User: I want to learn what makes a nanobody better against one particular protein. What is the target?
Target sequence: MDEDVARQLIHQKLHEGRLPRSRAVDIWVAPGDGQVCDGCGTAIARKQQIVWGIATRDRTSLQFHEDCFQIWDAERLVLAPREPDGGKSPA
Starting nanobody: QVQLQESGGGLVQAGGSLRLSCAASGNTSGIFIMGWYRQAPGKEREFVAAIQTDGRTLYADSVKGRFTISRDNAKNTVYLQMNSLKPEDTAVYYCASGSLRYWGQGTQVTVSS

Structure prediction before any mutation:
């Protein structure tokens, strides 16, 4: 997938609330097996790596191409560069 | 701390079956993904299968259709049912969890021809 196309899709999904904005935890990387990327919507091939993660606030399971994970992680910060509302981060 | 304990390995003839178990204990509240890697002598450790708490699974191409991963969330235990075993499945099988932070000690699987 062209990185610019993937970035625009991920940005749109974040804007529409179709992807979570909280950070991912419990990250797991493994070879793909045809799973659909939550970012760009195309298959994660066997020669590619799949990234699984859990979004912290809503416990949403995530699966991405490696590149799409990096794009999502960066784009979620642009839309909400700090936690929404001036609430404090937990220590 | 999380501890992972594998069991179920052994010697089996080609075409046979084995069922591996991995029980997680300790502070497991942040553990959502569990899975299996294997390492044959002289080779790099390779991914075999993984499962999330919601039941979604992932398999290496080399084991798809022959191995089935499953999970008992109440027992914090994952299982790997290995059918139609081949000599190339011979390896030490490791349970892994927590962004690959926690690993078991490994259990030997040997498939004779």

Expert: It is a PARP-type domain-containing protein from a Candidatus Rokubacteria bacterium, and the sequence may be only one domain of it. Both the structures and the outcomes discussed here are predictions from a computer model, and no experiment has checked them. Residue numbers simply count along each chain, so they don't follow an antibody numbering scheme.

User: What does the site look like, and how does the starting nanobody sit on it?

Expert: The target offers strands with greasy, aromatic surface, chiefly Trp28, Ile50 and Trp52, edged by polar and charged residues such as Asp26, Asp33, Arg46, Arg59 and Ser61. In the starting model, the binder's CDR1 residues Phe32 and Ile33 bond to target Asp26 through their backbones. Its CDR2 lies over Trp52 and Ser61, with Leu58 against Ile50 and Trp52. In CDR3, Ser99 meets Asp26 and Ile27, while Leu100 rests on Trp28. This is the first working design.

User: Take Arg56 in CDR2. What would the replacement R56Y do?

Expert: It is expected to hurt, so the working design stays as it is. Arg56 hydrogen-bonds to the target's Ser61, whereas Tyr56 has no reliably predicted position. Perhaps the bulky ring doesn't fit easily here, though the model shows no specific clash.

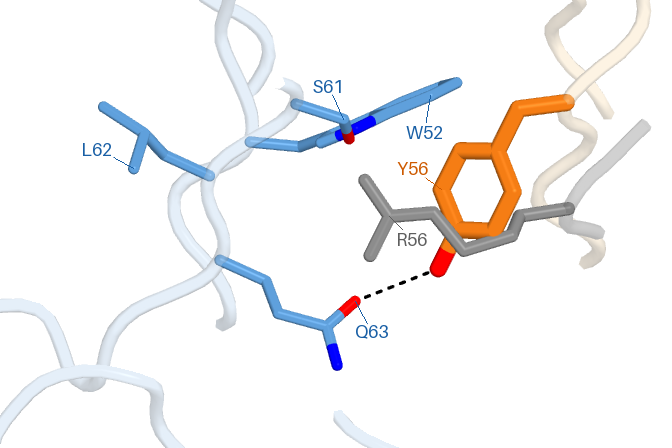
R56Y, with the old side chain in gray, the new one in orange and the target's Trp52, Ser61, Leu62 and Gln63 in blue. The close-ups each come from a single predicted structure, whose polar contacts are dashed; the discussion ignores those that don't recur across predictions.

User: Now a candidate with two replacements, D54E in CDR2 and G98D in CDR3. Does lengthening one acid and adding another change anything?

Expert: Predicted affinity stays about level, and the pair is not kept. Glu54 still bonds to target Ser61, now reaching its backbone as well. Asp98, however, brings a negative charge close to the target's Asp26, where Gly98 made only slight contact. A gain and a cost may be cancelling, but this candidate cannot separate them.

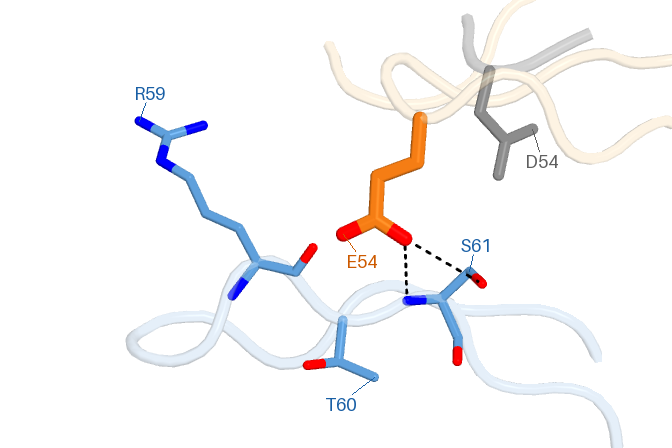
D54E beside the target's Arg59, Thr60 and Ser61.

User: Next, I33S in CDR1 together with A96I in CDR3. One side chain becomes small and polar, the other larger and greasy. What happens?

Expert: The pair is expected to help, and both replacements enter the working design. Ile33 packed on target Trp28 and Trp52. Ser33 keeps the backbone bond to Asp26, still touches Trp28, and adds side-chain hydrogen bonds to both Asp26 and Trp28. Ile96 makes no steady contact with the target. The new polar contacts suggest that serine suits this spot, but the two changes came together, so neither can claim the gain.

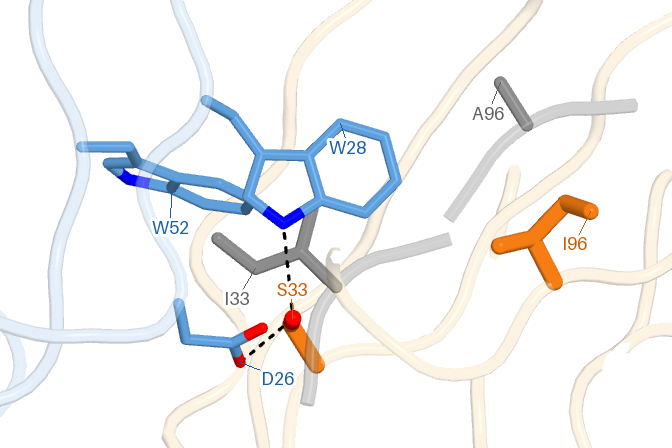
I33S and A96I near the target's Asp26, Trp28 and Trp52.

User: With Ser33 and Ile96 in place, what about G98D by itself?

Expert: Predicted affinity falls, so Gly98 stays. The glycine sits near target Asp26 with little contact, and aspartate places a second negative charge beside it. Repulsion between like charges is the likely reason.

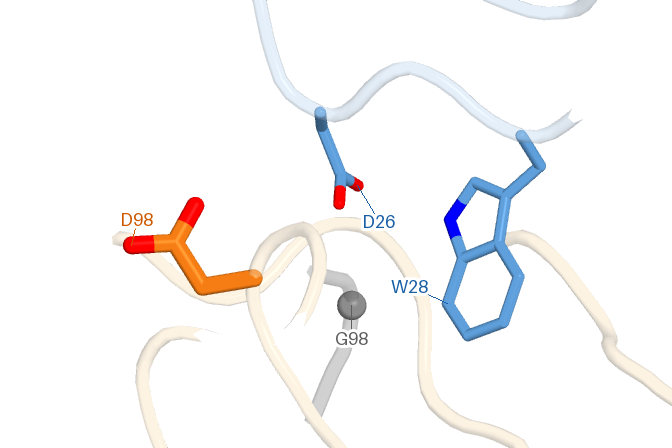
G98D beside the target's Asp26 and Trp28.

User: Consider S33N with D54R: a larger polar side chain in CDR1, and a reversal of charge in CDR2.

Expert: That candidate is expected to hurt badly, and the working design is unchanged. Ser33 had been bonding to target Asp26 and Trp28, and Asp54 to Ser61. Neither new side chain is placed reliably, so the contacts cannot say which replacement does the damage.

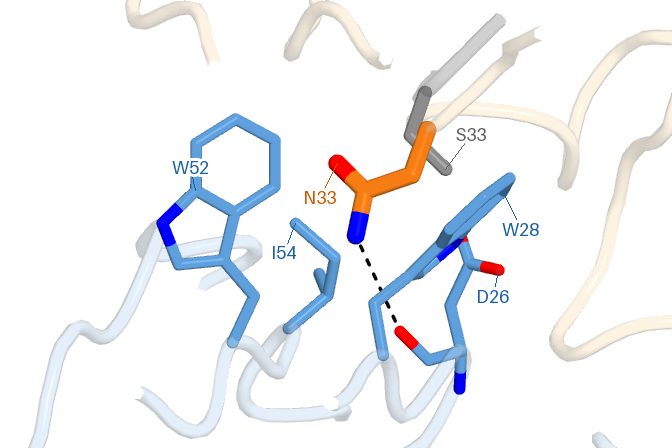
S33N near the target's Asp26, Trp28, Trp52 and Ile54.

User: Then G30P in CDR1 plus R56H in CDR2?

Expert: No real change is predicted, and neither is adopted. Pro30 only grazes Asp26. His56 gives up most of what Arg56 does in the working design, which is to pair with target Asp38, bond to Ser61 and lie against Trp52 and Gln63. Phe32 gains packing on Val25 and Asp26, which may offset some of that loss, but the two replacements remain entangled.

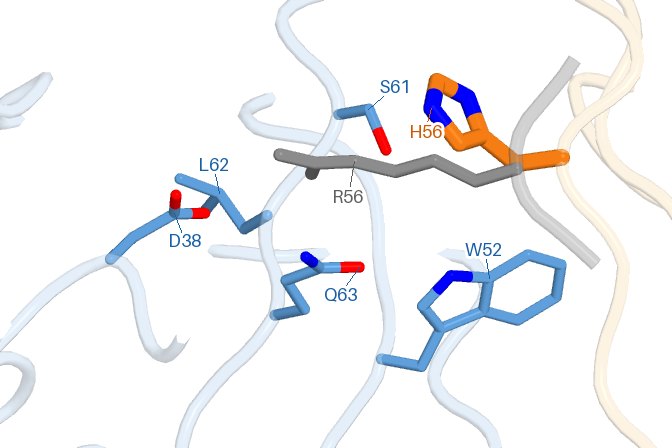
R56H near the target's Asp38, Trp52, Ser61, Leu62 and Gln63.

User: What if L58R in CDR2 is combined with G98D?

Expert: Predicted affinity drops sharply, and the working design stands. Leu58 packs on the target's Ala30, Ile50 and Trp52, a greasy patch that gives a charged arginine little to pair with. Neither new side chain has a dependable position. G98D alone was expected to hurt less than this, which hints that L58R adds harm of its own.

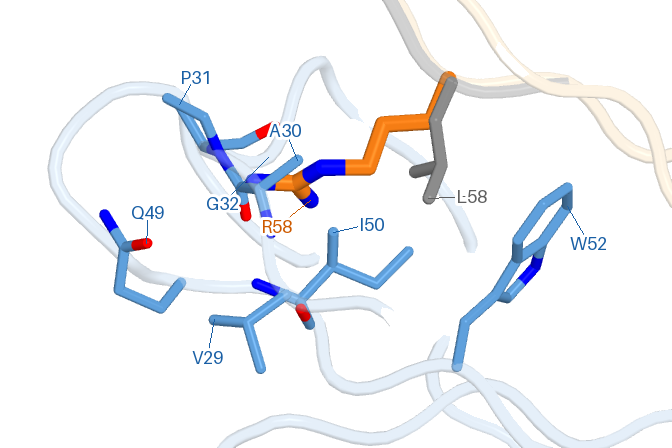
L58R, laid onto the earlier design's pose, beside the target's Val29, Ala30, Pro31, Gly32, Gln49, Ile50 and Trp52.

User: And D54R without any partner?

Expert: This one is expected to help, and Arg54 joins the working design. It also clarifies the earlier pairing with S33N: D54R is favorable alone on the same background, so S33N looks like the harmful half. Asp54 bonded to target Ser61, while Arg54 bonds to the backbone of Arg59. The longer side chain may simply reach further along the target. Other contacts shift both ways, with Phe32 gaining packing and Arg56 losing its pairing with Asp38, so the explanation is partial.

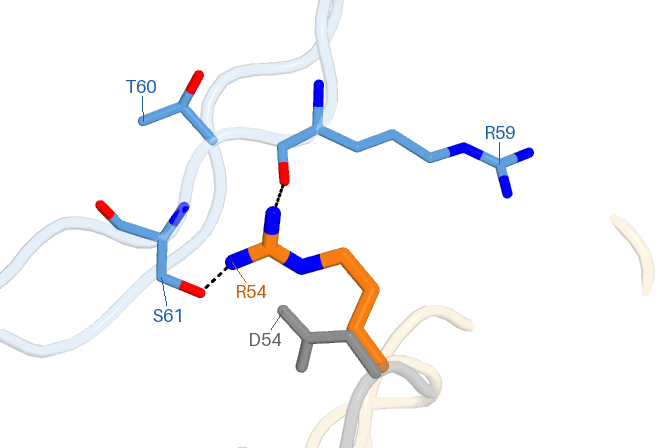
D54R, with the old binder laid onto the new pose, beside the target's Arg59, Thr60 and Ser61.

User: Back to position 56, now beside Arg54. What does R56V do?

Expert: Predicted affinity rises, and Val56 is carried forward. Arg56 packed on target Trp52 and Ser61 and bonded to Gln63. Valine loses that bond but keeps the packing. A compact, nonpolar side chain seems to suit the face of Trp52 here. Nearby, Arg54 also gains packing on Arg59 and a bond to the backbone of Asp58.

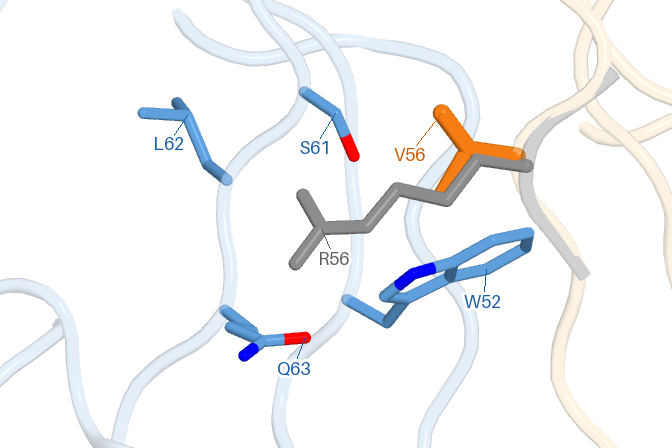
R56V beside the target's Trp52, Ser61, Leu62 and Gln63.

User: How about F32M in CDR1 with Q52S in CDR2?

Expert: The model expects this to hurt badly, so both original residues remain. Phe32 packs on target Val25, Asp26 and Arg59. Gln52 packs on Trp52 and Ile54, and its side chain bonds to Ser61 and the backbone of Gly53. Neither replacement is placed reliably. Losing an aromatic ring and a long polar side chain together could plausibly cost a lot, but the shares are unknown.

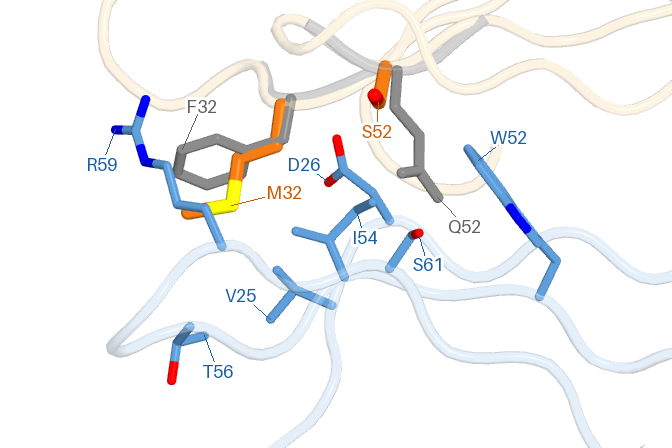
F32M and Q52S near the target's Val25, Asp26, Trp52, Ile54, Thr56, Arg59 and Ser61.

User: Would Q52R, which keeps the length but adds charge, do any better?

Expert: No: predicted affinity falls steeply, and Gln52 stays. Arg52 still packs on target Trp52 and bonds to the backbones of Gly53 and Leu62, but it gives up Ile54 and Ser61. Arg54 also loses its contacts with Asp58 and Arg59. A larger, charged side chain probably disturbs its surroundings, even though it forms bonds of its own.

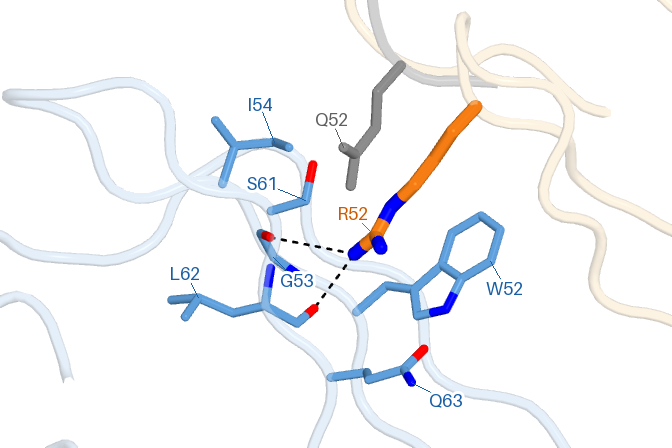
Q52R beside the target's Trp52, Gly53, Ile54, Ser61, Leu62 and Gln63.

User: Let's move to CDR3, with I96A and L100Q together. The first brings back the starting alanine.

Expert: The pair is expected to help, and both enter the working design. Ile96 and Leu100 were making only slight contact with Trp28 and Ile27. Now Ala96 packs on Trp28, and the side chain of Gln100 bonds to the backbone of Ile27. Ser99, between them in the loop, gains bonds to Asp26 and Ile27. A polar residue at 100 seems well matched to exposed backbone, though the benefit belongs to the pair.

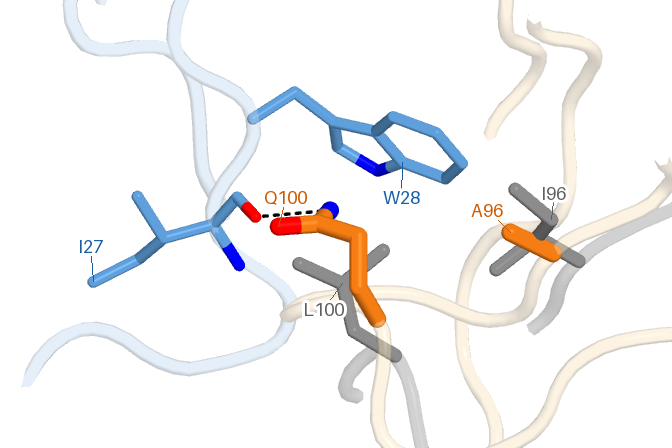
I96A and L100Q beside the target's Ile27 and Trp28.

User: Does Ser99 itself matter? Try S99G.

Expert: It appears to, because this replacement is expected to hurt, and Ser99 is retained. Its side chain bonds to the backbones of target Asp26 and Ile27, and its own backbone also bonds to Ile27's. Glycine has no side chain to make the first kind of bond, and in the model the backbone bond goes too, along with Gln100's bond to Ile27.

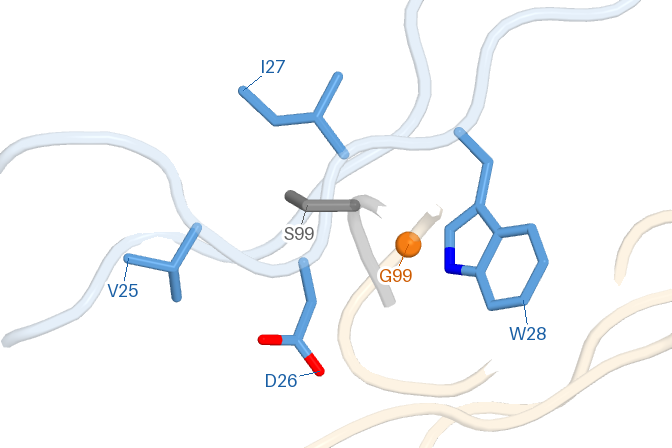
S99G near the target's Val25, Asp26, Ile27 and Trp28.

User: What about G35R at the end of CDR1 with Q100Y in CDR3?

Expert: Predicted affinity falls heavily, and neither is taken up. Gly35 sits close to target Trp28 with little contact, and Gln100 bonds to the backbone of Ile27. Both replacements are much bulkier and neither settles into a dependable position. Crowding is a reasonable guess, but the blame cannot be divided.

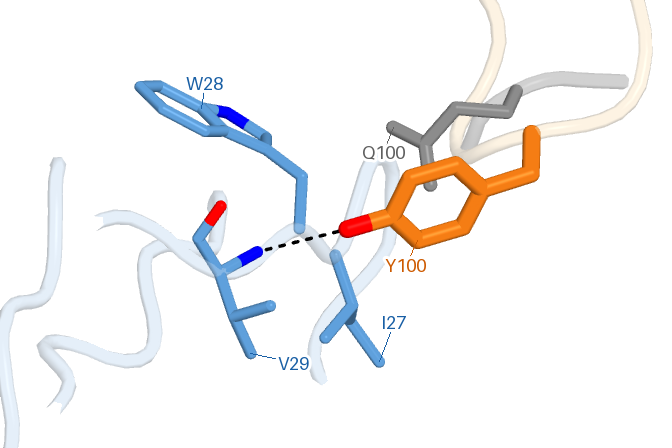
Q100Y near the target's Ile27, Trp28 and Val29.

User: F32Y next. Does adding a hydroxyl to that ring matter?

Expert: Hardly: predicted affinity is essentially unchanged, so Phe32 stays. Tyr32 keeps the backbone bond to target Asp26 and the packing on Asp26 and Arg59, and also touches Val25. The aromatic ring is common to both, which may be why they look interchangeable.

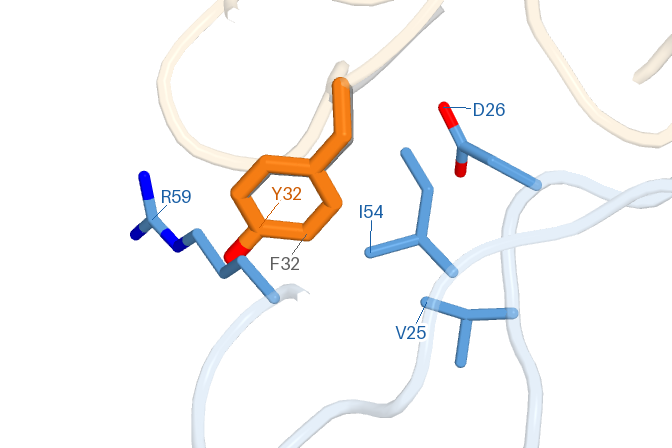
F32Y beside the target's Val25, Asp26, Ile54 and Arg59.

User: And M34L, also in CDR1?

Expert: Again the prediction is roughly even, and Met34 remains. Either side chain only brushes target Trp28. Swapping one greasy residue for another of similar size at the margin of the interface would be expected to matter little.

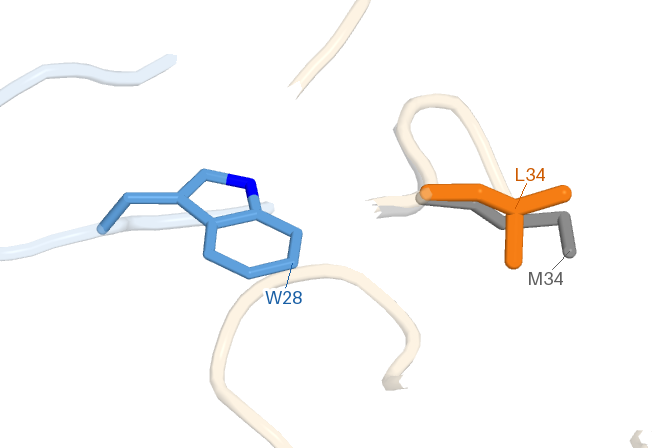
M34L beside the target's Trp28.

User: Finally, S33K together with Q52R?

Expert: This is expected to hurt severely, and the working design is kept. Ser33 bonds to target Asp26 and Trp28, and Gln52 spans Trp52, Ile54, Gly53 and Ser61. Neither replacement is placed reliably. Q52R was already strongly unfavorable alone, so the extra effect of S33K is unclear. A positive charge near Asp26 brings no visible rescue.

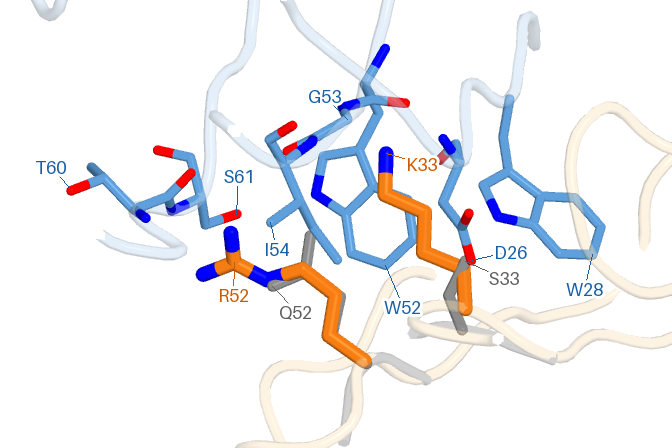
S33K and Q52R, laid onto the earlier design's pose, near the target's Asp26, Trp28, Trp52, Gly53, Ile54, Thr60 and Ser61.

User: So which design comes out best overall?

Expert: It is the working design reached with I96A and L100Q. Compared with the start, it carries I33S, D54R, R56V and L100Q, with Ala96 back in place, and its predicted affinity is far higher.
Best design: QVQLQESGGGLVQAGGSLRLSCAASGNTSGIFSMGWYRQAPGKEREFVAAIQTRGVTLYADSVKGRFTISRDNAKNTVYLQMNSLKPEDTAVYYCASGSQRYWGQGTQVTVSS

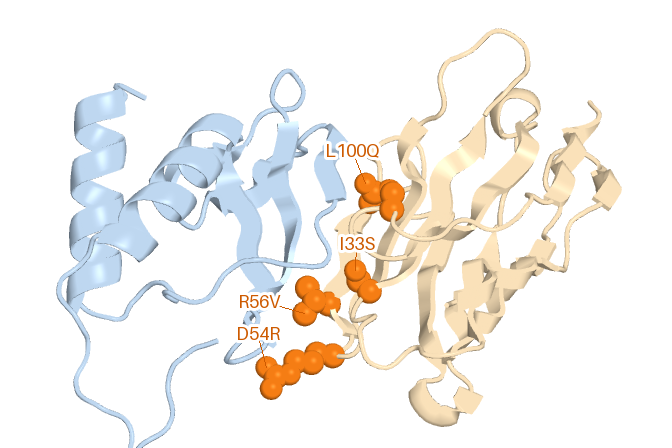
The whole final complex, with the target in pale blue, the binder in pale orange and the side chains that differ from the start as orange spheres.

User: What does this target want from a binder, then?

Expert: The predictions favor polar side chains that bond along the target's edges, around a greasy center.

In CDR1, position 32 favors an aromatic ring, with Phe and Tyr about equal; Met was tried only alongside Q52S. Position 33 favors small, polar Ser facing Asp26 and Trp28, while the slightly larger Asn looks harmful.

In CDR2, Gln52 is worth keeping, since Arg there is strongly unfavorable even alone. Arg54 reaches the backbone near Asp58 and Arg59. Position 56 favors compact Val against Trp52 over Tyr. Leu58 suits the patch formed by Ile50 and Trp52; Arg there looks poor, although it was tested only with G98D.

In CDR3, Ser99 and Gln100 bond to the backbone around Asp26 and Ile27, and Ala96 rests on Trp28. The evidence for Ser99 is direct, while Gln100 and Ala96 proved favorable only as a pair.

What to avoid is an acid at position 98, close to Asp26, and bulk or charge forced into positions where a smaller or neutral side chain already fits. Arg54 shows that charge isn't bad everywhere: what matters is where it lands.